# Substitutions in an antibody Fv against a DUF1768 domain-containing protein

The starting design is an antibody Fv that sits mainly on a strand and loops near the N-terminus of its target, a DUF1768 domain-containing protein.

Target sequence: MKVIHFYSENADYGCFSNFSLHPIVIDGVTYPTTEHYFQAQKFIDKKIIKKVINTKKPIDAAKLGRNRDFPLRKGWESMKDEVMLKAIRAKVAQHSEVKEMLLTTENAILVEHTENDHYWGDGGDGSGKNRLGKILMKVRDEWNSK

Starting design: VH: QVQLQESGPGLVKPSETLSLTCTVSGFTVSKYKLHWVRQAPGKGLEWLGVISYSGSGNYNTPFTSRLTISVDTSKNQFSLKLSSVTAADTAVYYCARFHVVLQSHWGQGTLVTVSS VL: EIVLTQSPDFQSVTPKEKVTITCRASQSVHESLHWYQQKPDQSPKLLIKHASELASGIPSRFSGSGSGTDFTLTINSLEAEDAATYYCQQRFSSQLTFGQGTKLEIK

Predicted starting complex, target first:
């Protein structure tokens, strides 16, 4: 079984990173990256949401999303996978080069390789849940069944 | 057919700025990340940096204070500026497109000599 | 920075011999390791992508293997035209790096 490890938006398979510069439109709103969308969905306060969307770099959106002075949306932990799935669906649908890259991976296992994230990535040693990789594979399967 | 071609002055004086342009045909710069790589005479390949059409990119760490890579989508070009050059910056400079599926394409390279 | 160390630096070889070049990464690059051939006064040419996948138009005498930190380029029956310098490249890190190169010459 082929395994593809990805992480940096500037390296091989970089378009799978939420940091890649692939703007998405969801419900009439443009987000500079899927990271901006994901982090913005953590909040309900419109001023905080706008602050996240207006960051130039996705790392700055992520920093705002980790700021615990900002109240999180109630039930965020139970919603976050569906939020990520919606972001990835939009990215793949709206950017043909991302769709092409995803489909060329055929049936490979996609793994976000990072020591810093055991939920979305593999935790560096493979112990992580790799939820981003699983969502990418789910979206790949959705396109292959069409 | 995909082609990349470097152009610019072949001779640059020490302390001045080395400036190169890569002209691209067969694809648009708006869809791909584009790289600069150099090779000093008789030496190996050294990656300088990468840029996307949006101006987002990454530079090799020792060059971050001297290097600027930029893109002009209307001309289908991207460029390199390396400031405060010395003889150590004498090299053949390549522009390149790397891709996980498509062929990797390199320009023919252009020699830049830093000499007084 | 991920350092790629090739071995050997130089090898003088006879046609039809099997040649093995190694590339060791200072930390895992998984499958994101690529091999290039460079002849004098030419641009590098892609030979092997993703450790083991032969690039389009490359003769089948070239093969690649490995993953993680240890990689091998093999030329199963060397031809005179294979005299060149060979480089490994990793594209797993945001800081791309090349090996120092391996020069093959014909005896």
């Amino acid at each position: 079984m082929k395994v593809i490890h990805f992480y940096s938006e500037n390296a091989d398979y970089g378009c799978f990173s939420n940091f890649s510069l692939h703007p998405i439109v969801i419900d009439g709103v443009t987000y500079p990256t899927t990271e901006h969308y994901f982090q913005a969905q953590k909040f309900i306060d419109k001023k905080i949401i706008k602050k996240v969307i207006n960051t130039k770099k996705p790392i700055d959106a992520a920093k705002l999303g980790r700021n615990r002075d900002f109240p999180l949306r109630k039930g965020w932990e139970s919603m976050k996978d569906e939020v990520m799935l919606k972001a990835i669906r939009a990215k793949v649908a709206q950017h043909s080069e991302v769709k092409e890259m995803l489909l060329t991976t055929e049936n490979a296992i996609l793994v976000e390789h990072t020591e810093n994230d055991h939920y979305w990535g593999d935790g560096g040693d493979g112990s992580g849940k790799n939820r981003l990789g699983k969502i990418l594979m789910k979206v790949r399967d959705e396109w292959n069944s069409k | 057919q995909v082609q990349l071609q470097e152009s610019g002055p072949g001779l640059v004086k020490p302390s001045e700025t080395l400036s190169l342009t890569c002209t691209v045909s067969g694809f648009t710069v708006s869809k791909y990340k584009l790289h600069w790589v150099r090779q000093a005479p008789g030496k190996g390949l050294e990656w300088l940096g990468v840029i996307s059409y949006s101006g987002s990119g990454n530079y090799n760490t020792p060059f971050t204070s001297r290097l600027t890579i930029s893109v002009d989508t209307s001309k289908n070009q991207f460029s390199l500026k390396l400031s405060s050059v010395t003889a150590a910056d004498t090299a053949v400079y390549y522009c390149a497109r790397f891709h996980v599926v498509l062929q990797s394409h390199w320009g023919q390279g252009t020699l830049v000599t830093v000499s007084s | 920075e991920i350092v790629l160390t090739q071995s050997p630096d130089f090898q003088s070889v006879t046609p039809k011999e099997k040649v093995t070049i190694t590339c060791r990464a200072s930390q895992s690059v998984h499958e994101s390791l690529h091999w290039y051939q460079q002849k004098p006064d030419q641009s590098p040419k892609l030979l092997i992508k993703h450790a083991s996948e032969l690039a389009s138009g490359i003769p089948s005498r070239f093969s690649g293997s490995g993953s993680g930190t240890d990689f091998t380029l093999t030329i199963n029956s060397l031809e005179a035209e294979d005299a060149a310098t060979y480089y490994c490249q990793q594209r797993f890190s945001s800081q791309l790096t090349f090996g120092q190169g391996t020069k093959l010459e014909i005896k």

Numbering is sequential along each chain and follows no antibody scheme. Structures and binding changes alike are computed by a predictive model, not measured.

Light-chain His30 and Phe92 lie against target His5 and His113, and light-chain Glu31 hydrogen-bonds to the same His5. Light-chain His34 and Arg91 converge on target Asp12. Heavy-chain Val100 rests where the target loop bearing Asp12 and Tyr13 meets the helical Met101. Heavy-chain Val50, Ser56 and Val101 touch target Asn10, Leu21 and Thr104, respectively. This design is the first lead.

## Light-chain Phe92Leu/Ser94Thr

The Phe92Leu/Ser94Thr variant is predicted to bind far worse than the current lead. Light-chain Phe92 covers target His5 and His113, whereas Ser94 only grazes target Ser8 and Asn10. The variant cannot be placed reliably. Lost aromatic packing is a plausible cause, but neither substitution is isolated.

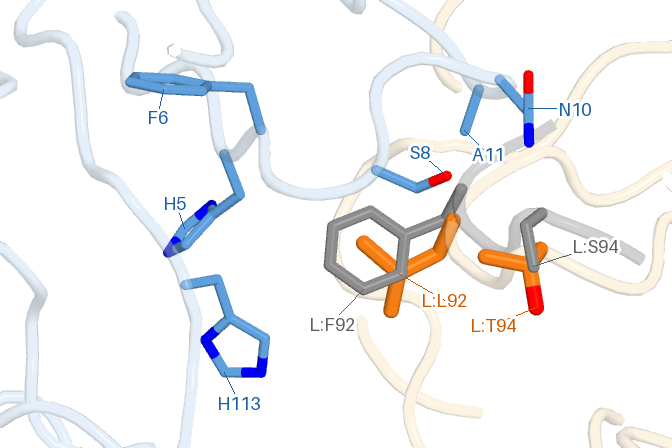
Light-chain Phe92Leu/Ser94Thr, with old side chains gray, new ones orange, and target residues including His5, Asn10 and His113 blue. These views use one predicted model apiece and draw its polar contacts as dashes; the text follows the consensus of the predictions, so the two can differ.

## Heavy-chain Val100Leu/light-chain His30Tyr

By the model's reckoning, this variant is a far weaker binder than the current lead. Heavy-chain Val100 fits against target Asp12, Tyr13 and Met101, and light-chain His30 hydrogen-bonds to target His5 and His113. Both replacements are larger and might crowd these sites, though no dependable structure shows this.

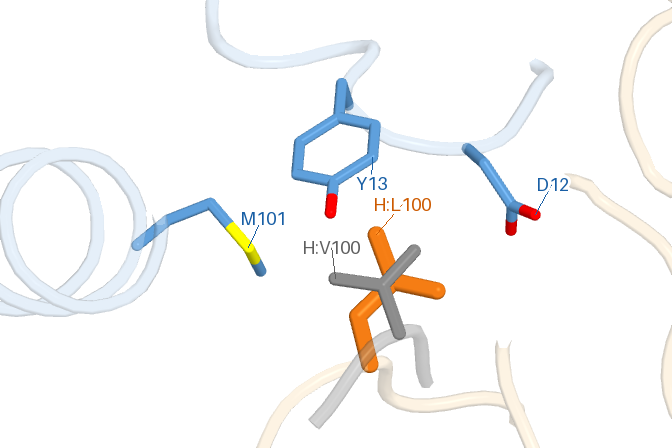
Heavy-chain Val100Leu beside target Asp12, Tyr13 and Met101.

## Heavy-chain Val100Pro

Val100Pro is predicted to leave complex formation about unchanged, and the lead stands. Proline keeps valine's contacts with target Asp12, Tyr13 and Met101, while light-chain His50 gains packing against target Tyr13. Either compact, nonpolar residue appears to fit.

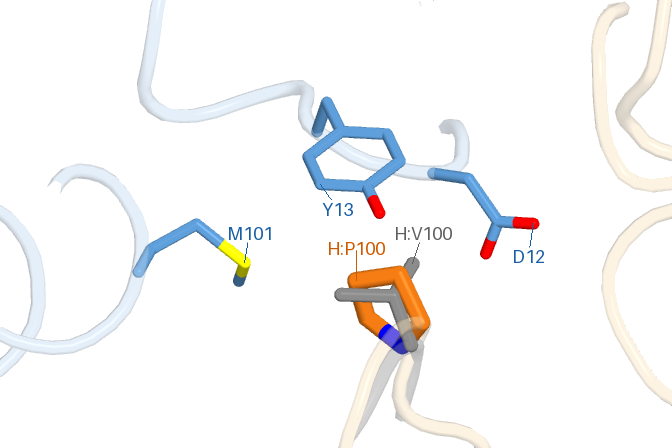
Heavy-chain Val100Pro with target Asp12, Tyr13 and Met101.

## Light-chain His30Tyr

Evaluated alone, His30Tyr has an unfavorable computed effect on binding. Its pose is uncertain, but tyrosine probably cannot reproduce the imidazole's hydrogen bonds to target His5 and His113. The loss is smaller than when it accompanies heavy-chain Val100Leu, suggesting that the leucine carries its own cost.

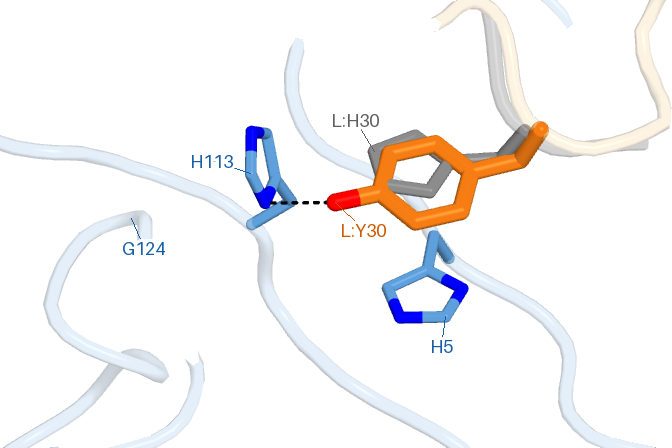
Light-chain His30Tyr near target His5, His113 and Gly124.

## Heavy-chain Val100Tyr

The Val100Tyr variant is expected to bind far worse than the current lead. No trustworthy complex emerges. The space beside target Asp12, Tyr13 and Met101, which accepts valine or proline, is presumably too small for a phenol ring.

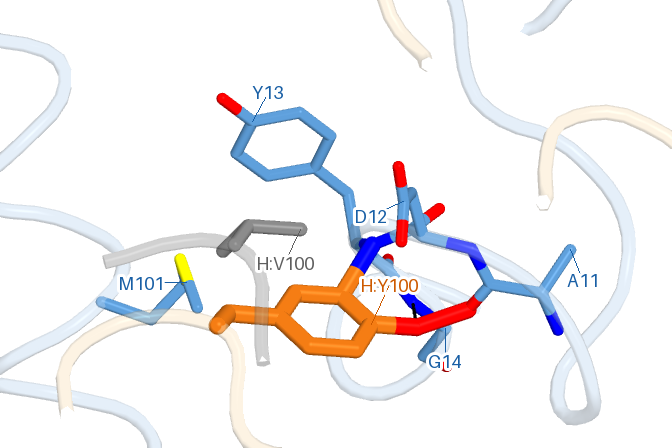
Heavy-chain Val100Tyr with target Ala11 to Gly14 and Met101.

## Light-chain Arg91Lys

The model rates Arg91Lys a far weaker binder than the current lead. Arginine engages target Asp12 through packing, a salt bridge and a backbone-to-backbone hydrogen bond. Lysine preserves the charge yet yields no reliable pose, so the reach and shape of the guanidinium group may matter.

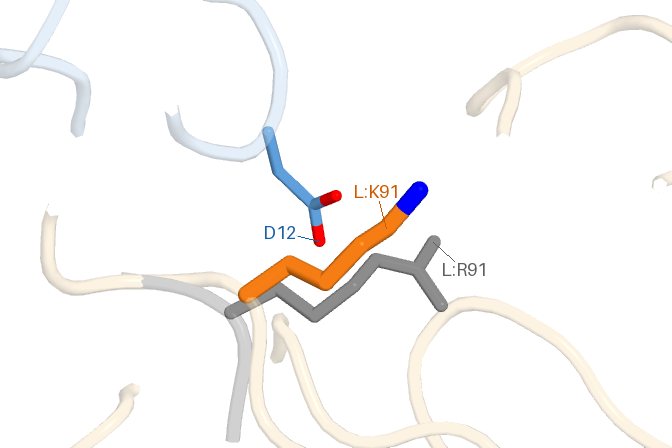
Light-chain Arg91Lys beside target Asp12.

## Heavy-chain Tyr53Phe/light-chain Phe92Leu

This pair is predicted to disfavor complex formation strongly. Heavy-chain Tyr53 only brushes target Leu21 here, while light-chain Phe92 lies on target His5 and His113. The new contacts are unresolved. Phe92Leu now appears in two large losses, which makes it the likelier cause without isolating it.

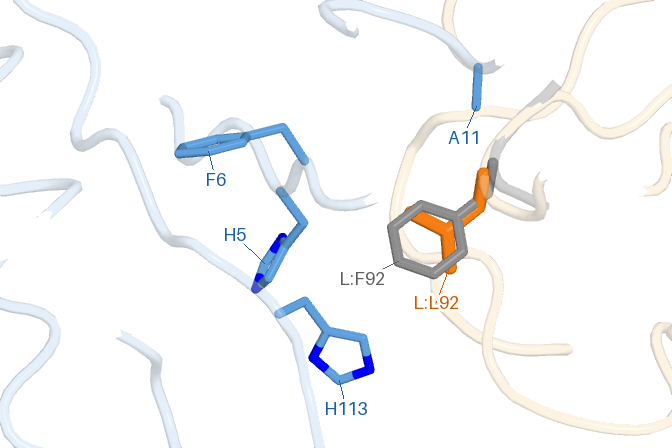
Light-chain Phe92Leu among target His5, Phe6, Ala11 and His113.

## Heavy-chain Ser54Gly/Val100Pro

The computed verdict on Ser54Gly/Val100Pro is favorable, and this variant becomes the current lead. Local contacts change little: Gly54 skims target Leu21 as serine does, and Pro100 retains valine's partners. Elsewhere, heavy-chain Lys31 gains packing against target Glu97, heavy-chain Lys33 hydrogen-bonds to the target Ala11 backbone, and heavy-chain Ser52 to target Asn10.

Because Val100Pro alone is neutral, glycine appears to contribute, by itself or together with proline. Its backbone freedom may let neighboring loops settle closer to the target.

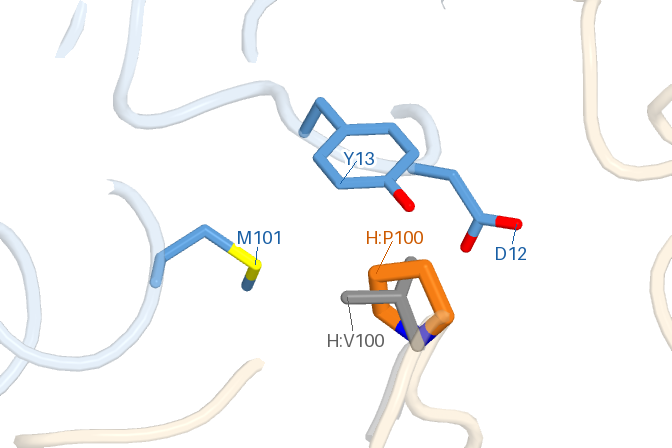
Heavy-chain Val100Pro against target Asp12, Tyr13 and Met101.

## Heavy-chain Tyr53Leu

The Tyr53Leu variant is predicted to bind worse than the new lead. Tyrosine now lies against target Cys15 and His22, and leucine keeps only His22. Heavy-chain Lys31 also loses its packing against target Glu97, and heavy-chain Lys33 its bond to target Ala11, so the ring may help seat this region.

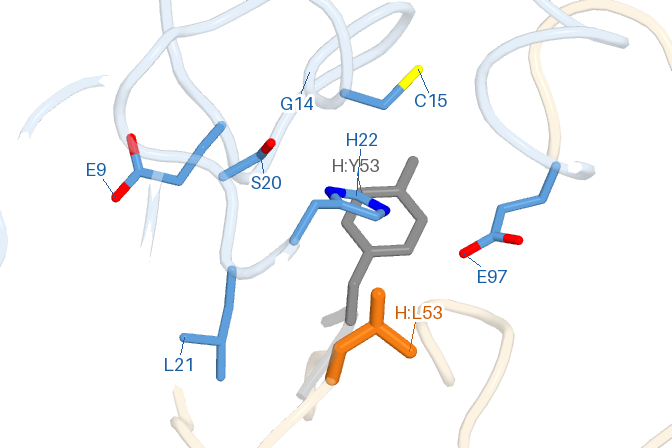
Heavy-chain Tyr53Leu near target Cys15, His22 and Glu97.

## Heavy-chain Lys33Asp/light-chain Ser94Tyr

As modelled, this variant is a weaker binder than the current lead. Aspartate trades lysine's packing against target Asn10 and Ala11, and its bond to the Ala11 backbone, for a hydrogen bond to Asn10. Light-chain position 94 stays peripheral. Heavy-chain Val50 replaces Asn58 against target Asn10, and heavy-chain Tyr53 loses target Cys15. A carboxylate may suit this acidic loop poorly, though the substitutions are not separated.

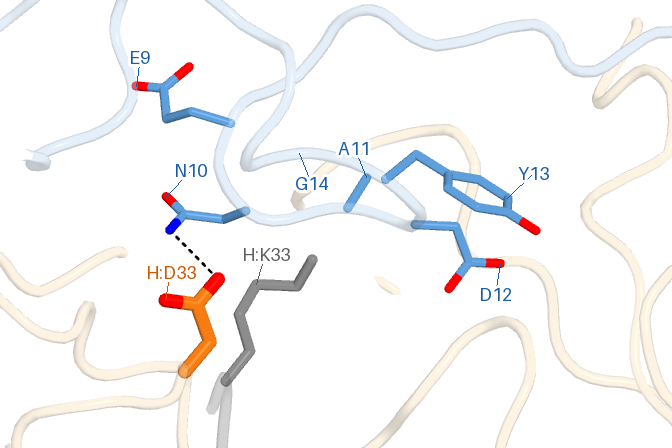
Heavy-chain Lys33Asp beside target Glu9 to Gly14.

## Heavy-chain Lys31Ser/Asn58Ser

Lys31Ser/Asn58Ser is expected to disfavor complex formation. Ser31 scarcely reaches target Glu97, forfeiting lysine's salt bridge and packing, while Ser58 exchanges packing against target Asn10 for a hydrogen bond. Light-chain Glu31 also loses its bond to the target His5 backbone. The missing charge pair is a reasonable but unproven explanation.

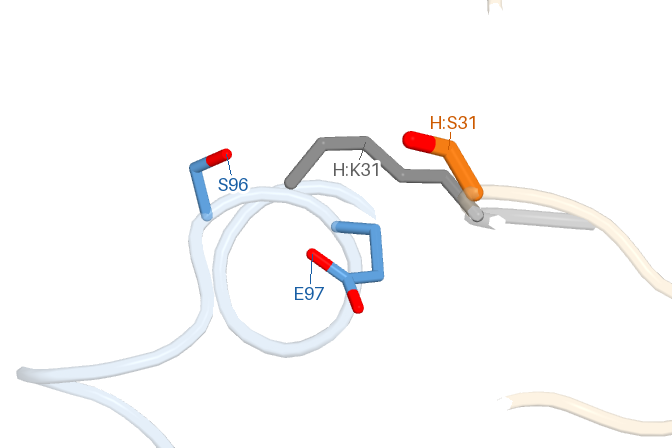
Heavy-chain Lys31Ser with target Ser96 and Glu97.

## Heavy-chain Asn58Met

The predicted effect of Asn58Met on binding is neutral, and it is not carried forward. Methionine rests on target Asn10 as asparagine does, suggesting that the amide is dispensable. Heavy-chain Lys31 loses its packing against target Glu97 at no evident cost.

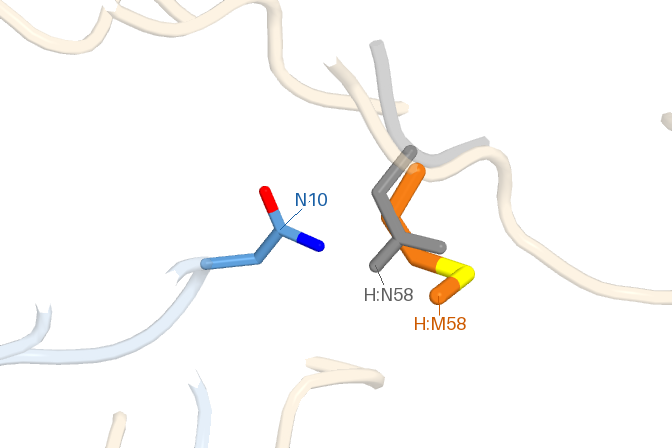
Heavy-chain Asn58Met beside target Asn10.

## Heavy-chain Lys33Leu

The Lys33Leu variant is predicted to bind far better and becomes the current lead. Leucine stays against target Asn10 but gives up lysine's contacts with Ala11, while heavy-chain Tyr53 gains a hydrogen bond to the target Cys15 backbone. A nonpolar side chain may avoid the cost of stripping water from a charge, a reading also consistent with the aspartate variant.

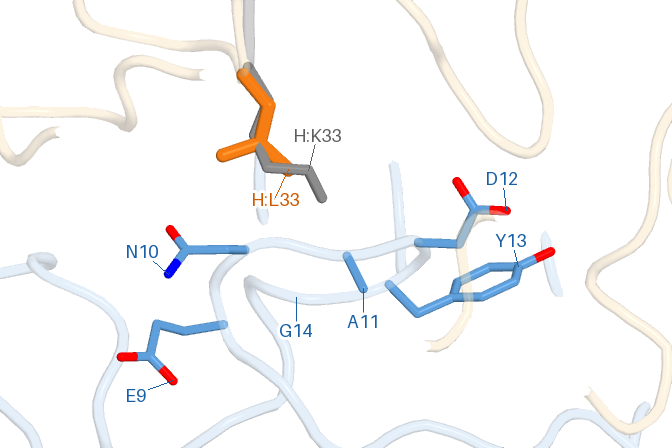
Heavy-chain Lys33Leu alongside target Glu9 to Gly14.

## Heavy-chain Tyr53His/light-chain Arg91Tyr

By the model's estimate, this variant is a far weaker binder than the current lead. It cannot be positioned with confidence. Light-chain Tyr91 has no charge to pair with target Asp12, and heavy-chain His53 may fall short of tyrosine's contacts with target Cys15, Ser20 and His22. Either could contribute.

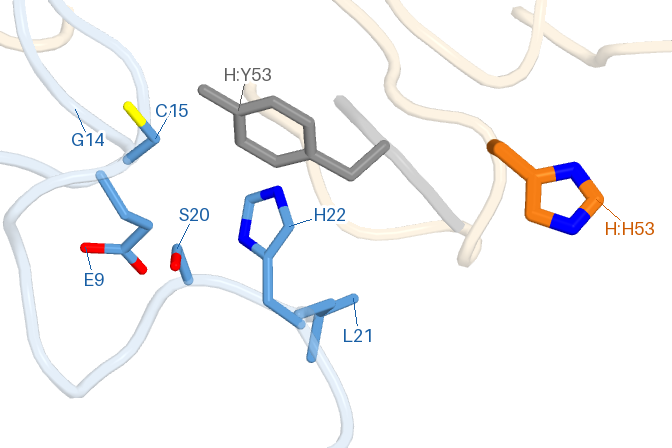
Heavy-chain Tyr53His, laid onto the earlier design's pose, with target Cys15, Ser20 and His22.

## Light-chain Glu53Thr

Glu53Thr is predicted to leave complex formation essentially unaffected and is not retained. The salt bridge to target Lys2 disappears, and threonine finds no stable partner. The bridge apparently adds little, perhaps because water competes for both charges.

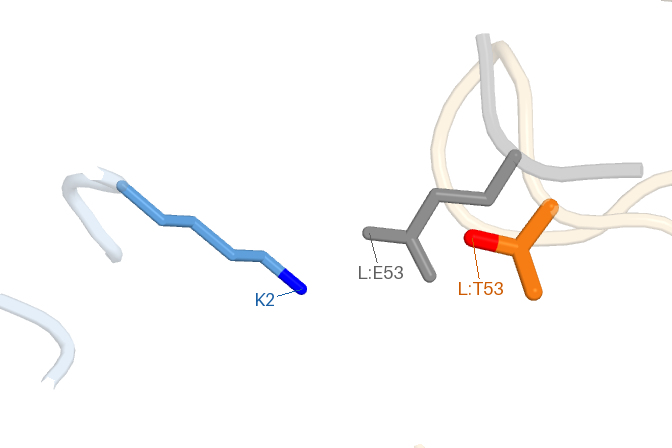
Light-chain Glu53Thr near target Lys2.

## Heavy-chain Pro100Lys/light-chain Ser94Gln

The computed effect of this pair on binding is strongly unfavorable. No reliable arrangement is found. Light-chain Ser94 has only glancing contacts, whereas heavy-chain Pro100 nestles against target Asp12, Tyr13 and Met101. A long lysine would plausibly fit poorly there, although glutamine may share responsibility.

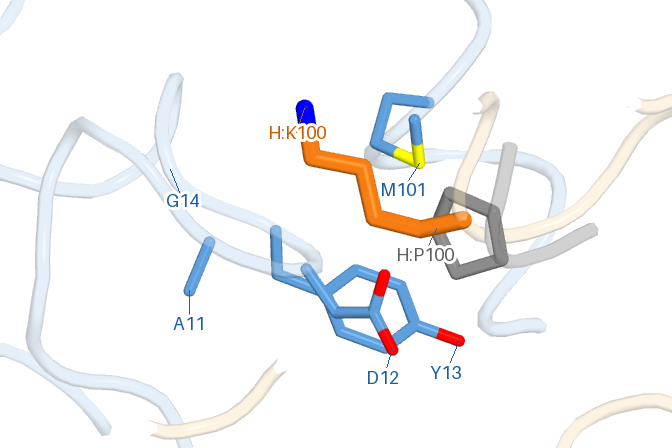
Heavy-chain Pro100Lys among target Asp12, Tyr13 and Met101.

## Heavy-chain Tyr53Thr

The Tyr53Thr variant is expected to bind worse than the current lead. Tyrosine spans target Cys15, Ser20 and His22 and hydrogen-bonds to the Cys15 backbone. Threonine merely grazes target Leu21 and His22 and, like leucine, seems to lack the necessary reach.

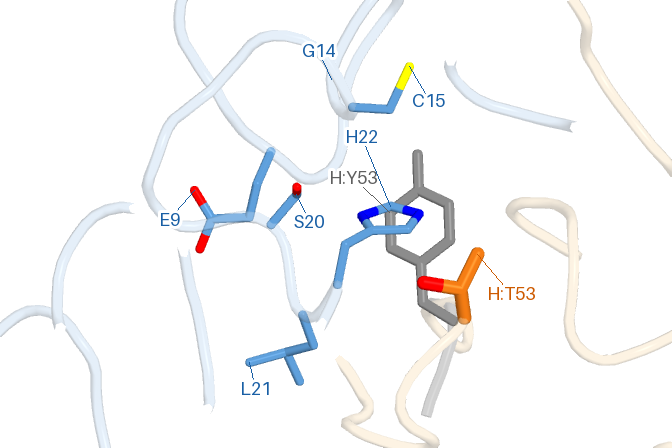
Heavy-chain Tyr53Thr with target Cys15, Ser20, Leu21 and His22.

## Heavy-chain Lys33Leu/Ser54Gly/Val100Pro

The best design overall carries these heavy-chain substitutions with an unchanged light chain, and it is predicted to bind far better than the start, with a confidently modelled interface.

Final design: VH: QVQLQESGPGLVKPSETLSLTCTVSGFTVSKYLLHWVRQAPGKGLEWLGVISYGGSGNYNTPFTSRLTISVDTSKNQFSLKLSSVTAADTAVYYCARFHPVLQSHWGQGTLVTVSS VL: EIVLTQSPDFQSVTPKEKVTITCRASQSVHESLHWYQQKPDQSPKLLIKHASELASGIPSRFSGSGSGTDFTLTINSLEAEDAATYYCQQRFSSQLTFGQGTKLEIK

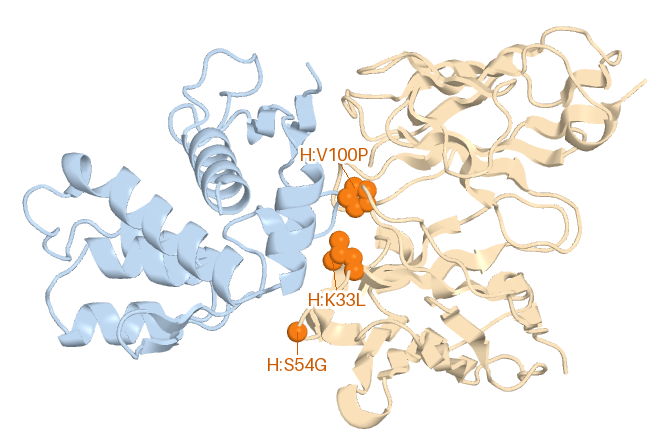
The whole final complex, with the target pale blue, the binder pale orange, and side chains that differ from the start as orange spheres.

On the light chain, the predictions favor Arg91, supported by His34, at target Asp12, and His30, probably with an aromatic residue at position 92, against target His5 and His113. On the heavy chain, they favor compact valine or proline at position 100, nonpolar Leu33 against target Asn10, and Tyr53 reaching target Cys15. Heavy-chain Gly54 helps in the company of Pro100, and heavy-chain Lys31 is probably worth keeping opposite target Glu97.

Heavy-chain position 58 tolerates methionine, and light-chain position 53 threonine. The changes to avoid are long or bulky residues at heavy-chain 100, charge at heavy-chain 33, smaller side chains at heavy-chain 53, tyrosine at light-chain 30, and replacement of light-chain Arg91, even by lysine.